# Fitting an antibody to a charged helical surface

How do you grip a surface that mixes acids, bases and exposed hydrophobic side chains? This mostly helical site on a DUF4937 domain-containing protein from Bacillaceae poses that problem: a binder has to cover the greasy patches without stranding the charges between them.

Target sequence: MIIKKVICHVKDGMDQTFSTGQERWADLRECKGFIAQYGGWSKDNVANIIAFWNDYQSYDNFNNLDHDLIYKRTNQKESIESINVRVEDINVRDSMYGIFINLQQSG

Starting antibody Fv: VH: QVQLVQSGAEVKKPGASVKVSCKASGYDDDYTSMNWVRQAPRQGLEWMGMIKTFEDEPRYAQKFKDRVTMTRDTSTSTVYMELSSLRSEDTAVYYCARTSSSEDLANALEYWGQGTLVTVSS VL: DIVMTQTPLSLSVTPGQPASISCRSSESLLYKEGKYRLYWYLHKPGQPPQLLIYLASKRASGVPDRFSGSGSGTDFTLKISRVEAEDVGVYYCMQLVQFPLTFGGGTKVEIK

Predicted structure:
């Protein structure tokens, strides 16, 4: 399972522009292998986004073929001061198995 | 629109490297990718990899992953493809191809360079 | 990787006659509801490849209406209603549903 974490520092006064653009990421639900995405604000205009994908291939297909087309429609580039993206391949058979099952069932 | 102009033909010996350039002009859009496609004599088209305009992290076909490097110079709107450890089977015409930013075309390879012949011979 | 299989490998066509090229994928090319990321290219001698058809059935700008694409799932067809001398070249299908991008083996079209 792939976990993508995005930490986005949004420019002062542009949090609504960023949030409105975030609605376009609803198209992720049509991407093969997409599981879920969650987002929220933390202090100082920091947007935190975490996404879950079935496997690296599904994530890689999205990232290379779909991401930039969706991102263009969001108009979020102008609202972003800085962005950090981390991608981890997680083995769900370890101690984390029960936690992920509960998240999927509550979703 | 977009015009892609590639560097000229090259002749290389086995074991050498080649670096092909592709300069984009006209249309300026940050949401495209530059792809590299080659055709060996009497063979089909083969995708080698891509580099996205928005990111500097390229994506390679598994076949080329250990020998290919793609880089971008944003100041000159130029993308480079370097293929190392050349073999005779790397003799091909190498094309750069840029995607359309139009959502209607859904990442079709719309714009192509003129091609660069690379000949690998001893 | 998605394997793209084209048939026939070559066609020899009398000018003005129809031609039909088949492309089969190892997996569904469904991208969104009713949309297939299947593309057709023509590679004429001495020129770079040229986009003909996108999303299985839509003609690219400037492509004559004698070219049409159809199909769904894993089976796609390019038709030329009346082959002209300028249509000579190698036709390739390509998929963009799954990375890496893959092409069919090509179909060479010649005039008798």
């Amino acid at each position: 399972m792939i976990i993508k974490k995005v930490i986005c520092h949004v420019k002062d006064g542009m949090d609504q522009t960023f949030s409105t653009g975030q609605e376009r990421w609803a198209d992720l639900r049509e991407c093969k292998g997409f599981i879920a995405q969650y987002g929220g604000w933390s202090k100082d205009n920091v947007a935190n986004i975490i996404a879950f994908w079935n496997d690296y291939q599904s994530y890689d297909n999205f990232n290379n073929l779909d991401h930039d087309l969706i991102y263009k429609r969001t108009n979020q580039k102008e609202s972003i001061e800085s962005i950090n993206v981390r991608v981890e391949d997680i083995n769900v058979r370890d101690s984390m198995y029960g936690i992920f099952i509960n998240l999927q069932q509550s979703g | 629109q977009v015009q892609l102009v590639q560097s000229g033909a090259e002749v290389k010996k086995p074991g050498a490297s080649v670096k092909v350039s592709c300069k984009a002009s006209g249309y300026d859009d940050d949401y495209t990718s530059m792809n590299w496609v080659r055709q060996a004599p009497r063979q089909g088209l083969e995708w080698m990899g891509m580099i996205k305009t928005f990111e500097d992290e390229p994506r390679y076909a598994q076949k080329f992953k250990d020998r290919v490097t793609m880089t971008r110079d944003t100041s000159t709107s130029t993308v480079y493809m370097e293929l190392s450890s050349l073999r005779s089977e790397d003799t091909a015409v190498y094309y750069c191809a840029r995607t359309s930013s139009s959502e209607d075309l859904a990442n079709a390879l719309e714009y192509w360079g003129q091609g660069t012949l690379v000949t690998v011979s001893s | 990787d998605i394997v793209m299989t084209q048939t026939p490998l070559s066609l020899s066509v009398t000018p003005g006659q129809p031609a039909s090229i088949s492309c089969r994928s190892s997996e569904s090319l469904l991208y969104k509801e009713g949309k297939y990321r299947l593309y057709w290219y023509l590679h004429k001698p001495g020129q770079p490849p040229q986009l003909l058809i996108y999303l299985a059935s839509k003609r690219a700008s400037g492509v004559p209406d004698r070219f049409s694409g159809s199909g769904s799932g894993t089976d796609f067809t390019l038709k030329i209603s009346r082959v002209e001398a300028e249509d000579v070249g190698v036709y390739y299908c390509m998929q963009l549903v799954q990375f890496p991008l893959t092409f069919g083996g090509g179909t060479k079209v010649e005039i008798k």

The structures here are computer models, and every outcome is calculated from them rather than measured. Antibody residues are marked heavy or light and numbered sequentially along each chain. Each variant makes one substitution in the working design, the best so far.

## The heavy loops and the target's basic patch

Problem: Heavy F54, in CDR-H2, rests against target Y71 and K77. Is F to L at position 54 beneficial, detrimental or neutral?

Solution: Beneficial, by prediction, and leucine joins the working design. It keeps both contacts, while heavy Y31 gains packing against target D68 and heavy E55 a hydrogen bond to target N63. The smaller hydrophobic side chain may let its neighbours settle closer.

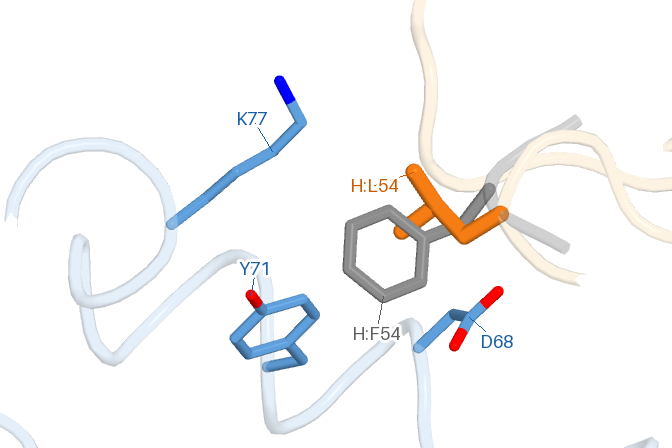
Heavy F to L at position 54 with target D68, Y71 and K77, showing the old side chain in gray, the new in orange and the target in blue. In every panel, a dashed line is a polar contact in that particular model; the discussion ignores those that don't recur across predictions.

Problem: Heavy E103, in CDR-H3, lies against target R73 and forms a salt bridge with it. Does E to P at position 103 give the target a stronger partner?

Solution: No, the predicted partner is far weaker, so glutamate stays. Proline touches target K72 instead of R73. Three other contacts disappear: heavy K52 packing with target D68, heavy L54 with target Y71, and heavy E55 with target N63. Proline's rigid backbone plausibly reshapes the loop and disturbs the wider fit.

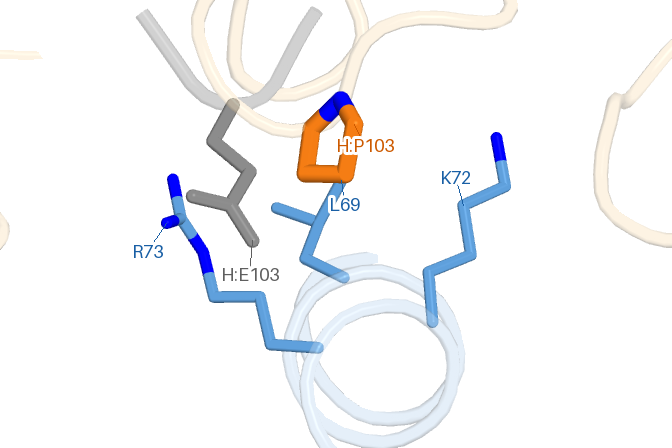
Heavy E to P at position 103, with target L69, K72 and R73.

Problem: Heavy D28, in CDR-H1, has no consistent target contact. With D to T at position 28, which way would binding move?

Solution: Probably nowhere; the prediction is flat and aspartate stays. Threonine finds no partner either, which likely explains the indifference.

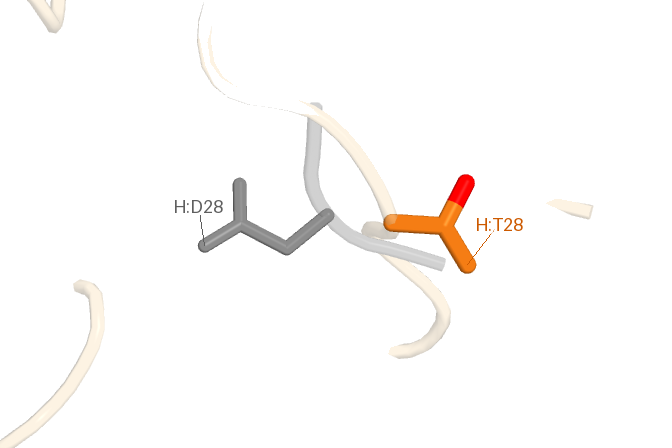
Heavy D to T at position 28, with no target residue near enough to draw.

## Polar contacts in CDR-L1 and CDR-H1

Problem: Light Y31 hydrogen-bonds to target D66. Which label fits Y to F at position 31: beneficial, detrimental or neutral?

Solution: Neutral in the model, so tyrosine remains. Without its hydroxyl, the ring only grazes D66. The lost bond apparently adds little, perhaps because water can replace it.

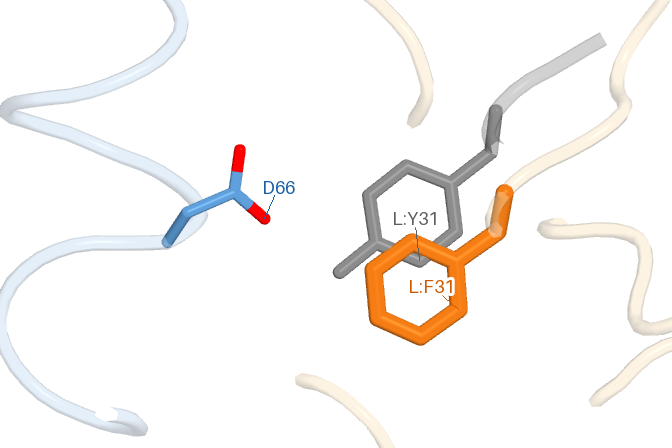
Light Y to F at position 31, with target D66.

Problem: Light R37 forms a salt bridge with target D66 and a hydrogen bond to the backbone of target L65. Does R to N at position 37 make a stronger partner?

Solution: No, an equivalent one is predicted, and arginine stays. Asparagine makes no lasting contact, but light K32 switches its salt bridge from target E30 to D66, and light Y31 meets target L65. Light E33 also comes near the like-charged target E30. This reshuffling may roughly offset the loss.

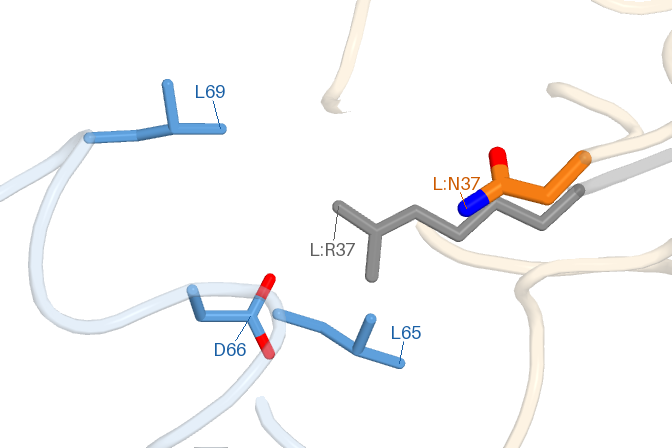
Light R to N at position 37, with target L65, D66 and L69.

Problem: Heavy D30 touches target K77 and pairs with its charge. If the working design acquires D to E at position 30, where does binding go?

Solution: Computed binding stays level, and aspartate is retained. Glutamate keeps both interactions, and heavy S101 gains packing against target K72. A flexible lysine can presumably accommodate either acid.

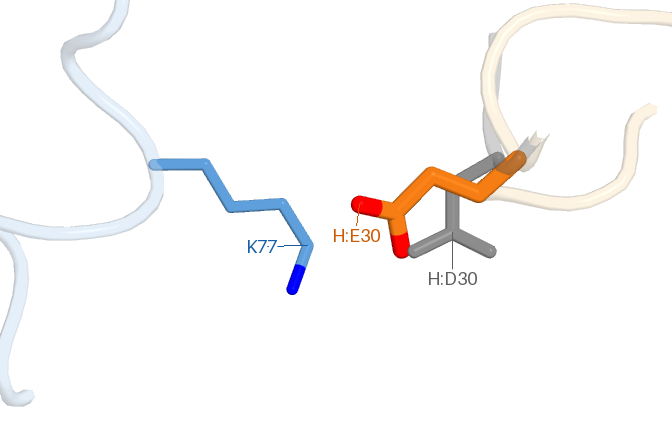
Heavy D to E at position 30, with target K77.

## CDR-L3 and the helix around target N61

Problem: Light F99 sits against target N64 and L65, and its backbone hydrogen-bonds to target N61. Is F to Y at position 99 beneficial, detrimental or neutral?

Solution: Detrimental, by prediction, so tyrosine is dropped. The ring keeps its packing, but the bond to N61 goes, as does heavy K52's packing against target D68. Making room for the hydroxyl may pull the backbone out of position.

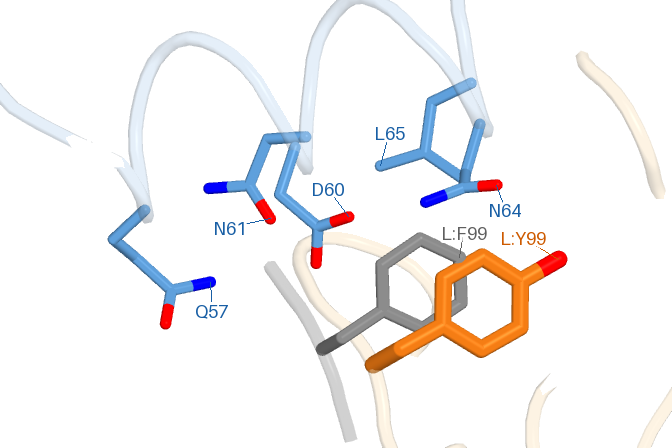
Light F to Y at position 99, with target Q57, D60, N61, N64 and L65.

Problem: Light V97 only brushes target N61 and L65. Does V to T at position 97 offer the target a stronger partner?

Solution: Yes, a stronger one is predicted, and threonine is carried forward. Its backbone hydrogen-bonds to N61, and heavy R59 gains a hydrogen bond to target N64, although heavy K52 loses packing against target D68. Threonine is shaped like valine but polar; since its new bond uses the backbone, it may act by adjusting the loop.

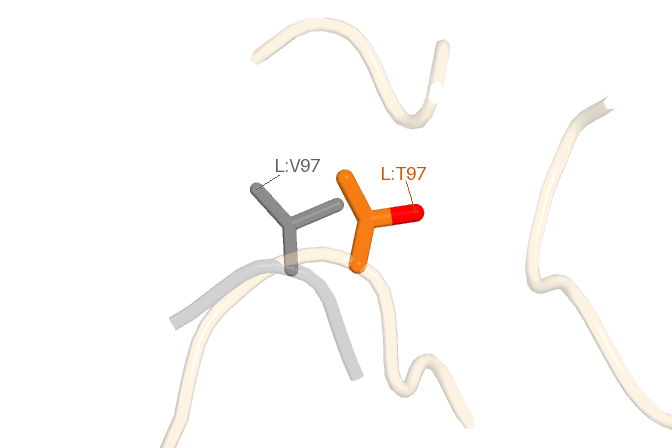
Light V to T at position 97, with no target residue near enough to draw.

Problem: Light F99 still contacts target N61, N64 and L65. With F to V at position 99, which way would binding move?

Solution: Upward, the model predicts, and valine enters the working design. Its backbone bonds to both target Q57 and N61, and it nestles against target D60 and L65. Heavy K52, R59 and E103 gain packing with target D68, D60 and K72, respectively. Meanwhile, heavy D30 loses packing with target K77, and heavy R59 its bond to target N64. Read alongside tyrosine, this suggests that a compact side chain lets the backbone approach the helix more closely.

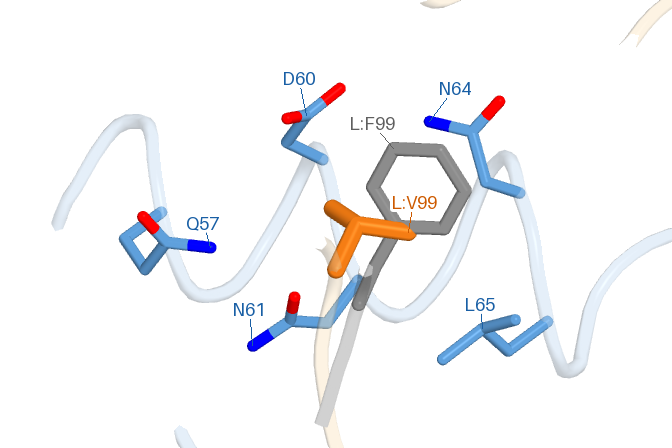
Light F to V at position 99, with target Q57, D60, N61, N64 and L65.

## The heavy chain along target H67 to K77

Problem: Heavy Y31 lies against target D68, Y71 and K72. Is Y to F at position 31 beneficial, detrimental or neutral?

Solution: The predicted effect is neutral, so tyrosine stays. Phenylalanine keeps those contacts and adds target K77, against which heavy D30 also packs again. The ring seems to do the job without the hydroxyl.

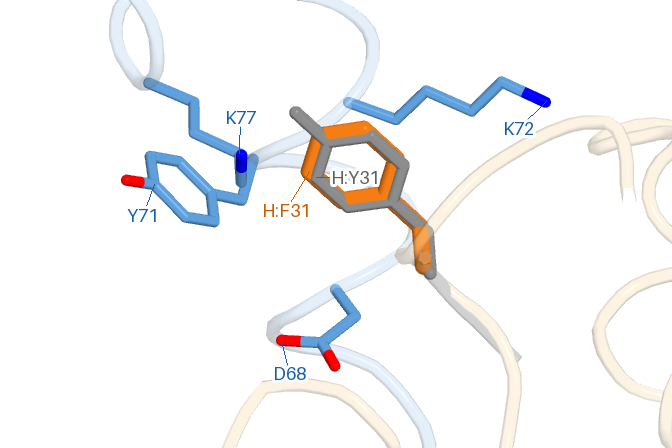
Heavy Y to F at position 31, with target D68, Y71, K72 and K77.

Problem: Heavy A106, in CDR-H3, scarcely reaches target L69. Does A to L at position 106 make a stronger partner?

Solution: No, an equivalent one in the model, and alanine remains. Leucine does pack against L69, and heavy D30 against target K77, but light R37 loses packing with target L65. The gains and loss may cancel.

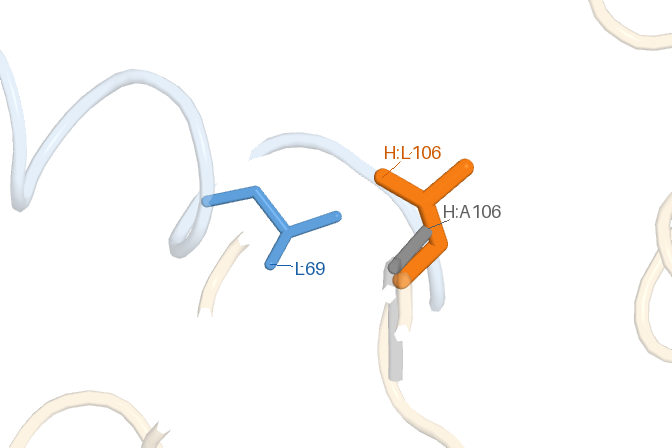
Heavy A to L at position 106, with target L69.

Problem: Heavy D29 forms a salt bridge with target K72. Where would D to S at position 29 take binding?

Solution: Probably nowhere; predicted binding holds steady and aspartate stays. Serine hardly reaches K72, while heavy E55 gains a hydrogen bond to target N63. Either that bond compensates or the bridge is worth little.

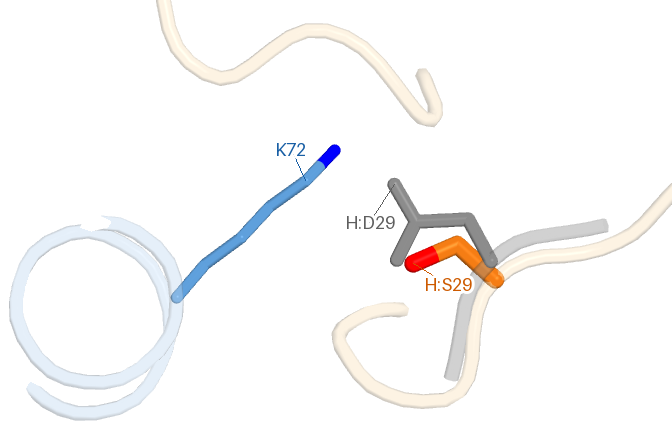
Heavy D to S at position 29, with target K72.

Problem: Heavy E103 now leans on target K72 and R73 without a salt bridge. Is E to Q at position 103 beneficial, detrimental or neutral?

Solution: Neutral, as computed, so glutamate remains. Glutamine preserves the packing and adds a hydrogen bond to the backbone of target L69. Charge looks dispensable here, suggesting that proline's penalty owes more to shape, though that variant has a different background.

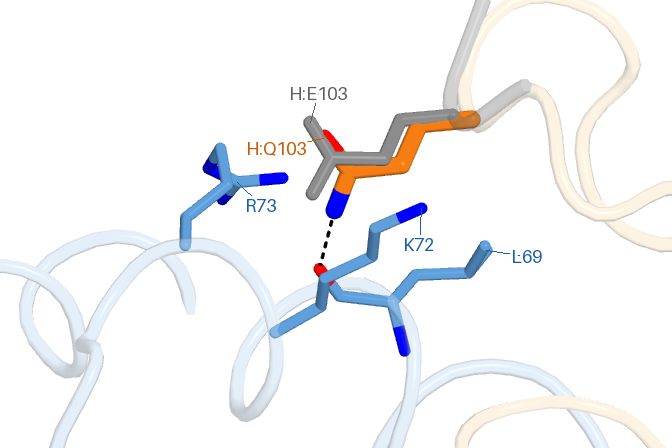
Heavy E to Q at position 103, with target L69, K72 and R73.

Problem: Heavy L54 contacts target Y71 and K77. Does L to Y at position 54 give the target a stronger partner?

Solution: No, a weaker one is predicted, and leucine stays. Tyrosine leaves both residues to pack and hydrogen-bond with target H67 and D68. As phenylalanine also trails leucine, this spot probably suits an aliphatic side chain better than a bulky ring.

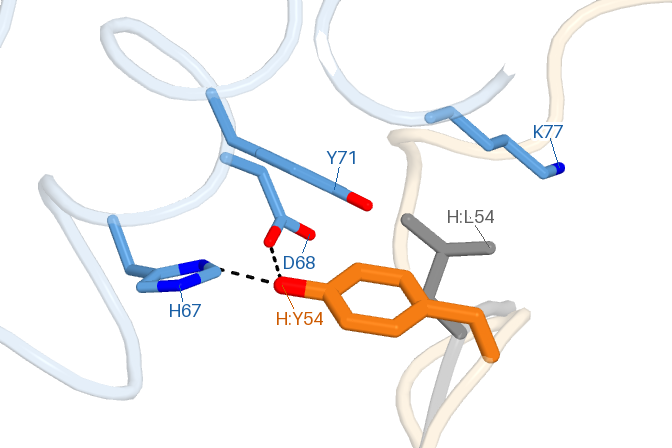
Heavy L to Y at position 54, with target H67, D68, Y71 and K77.

## What this surface wants

The best design combines heavy F to L at position 54, light V to T at position 97 and light F to V at position 99. It is predicted to bind far better than the start, with a confidently modelled interface.

Final sequence: VH: QVQLVQSGAEVKKPGASVKVSCKASGYDDDYTSMNWVRQAPRQGLEWMGMIKTLEDEPRYAQKFKDRVTMTRDTSTSTVYMELSSLRSEDTAVYYCARTSSSEDLANALEYWGQGTLVTVSS VL: DIVMTQTPLSLSVTPGQPASISCRSSESLLYKEGKYRLYWYLHKPGQPPQLLIYLASKRASGVPDRFSGSGSGTDFTLKISRVEAEDVGVYYCMQLTQVPLTFGGGTKVEIK

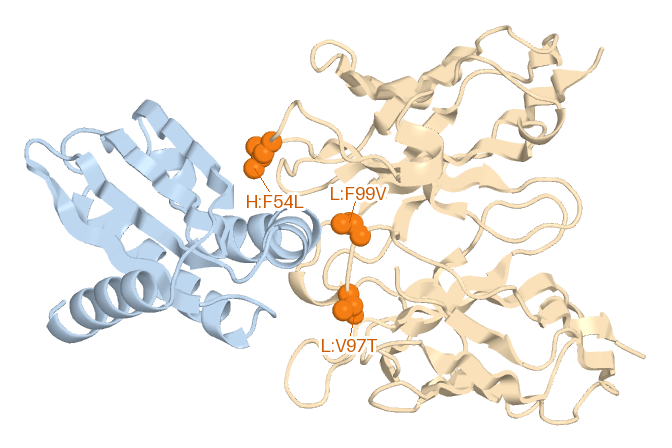
The whole final complex, with the target pale blue, the binder pale orange and side chains that differ from the start as orange spheres.

The predictions favor modest hydrophobic side chains at two spots: leucine at heavy 54 against target Y71 and K77, and valine at light 99 against target D60 and L65. They prefer threonine at light 97, and accept either tyrosine or phenylalanine at heavy 31 and glutamate or glutamine at heavy 103.

Around these, heavy K52 and R59 pair with target D68 and D60, an acid at heavy 30 meets target K77, and heavy N107 bonds to the backbone of target L65, though no variant directly tests the need for these contacts. The salt bridges from heavy D29 and light R37 each appear expendable.

The predictions argue against aromatic rings at heavy 54 and light 99, and most strongly against proline at heavy 103.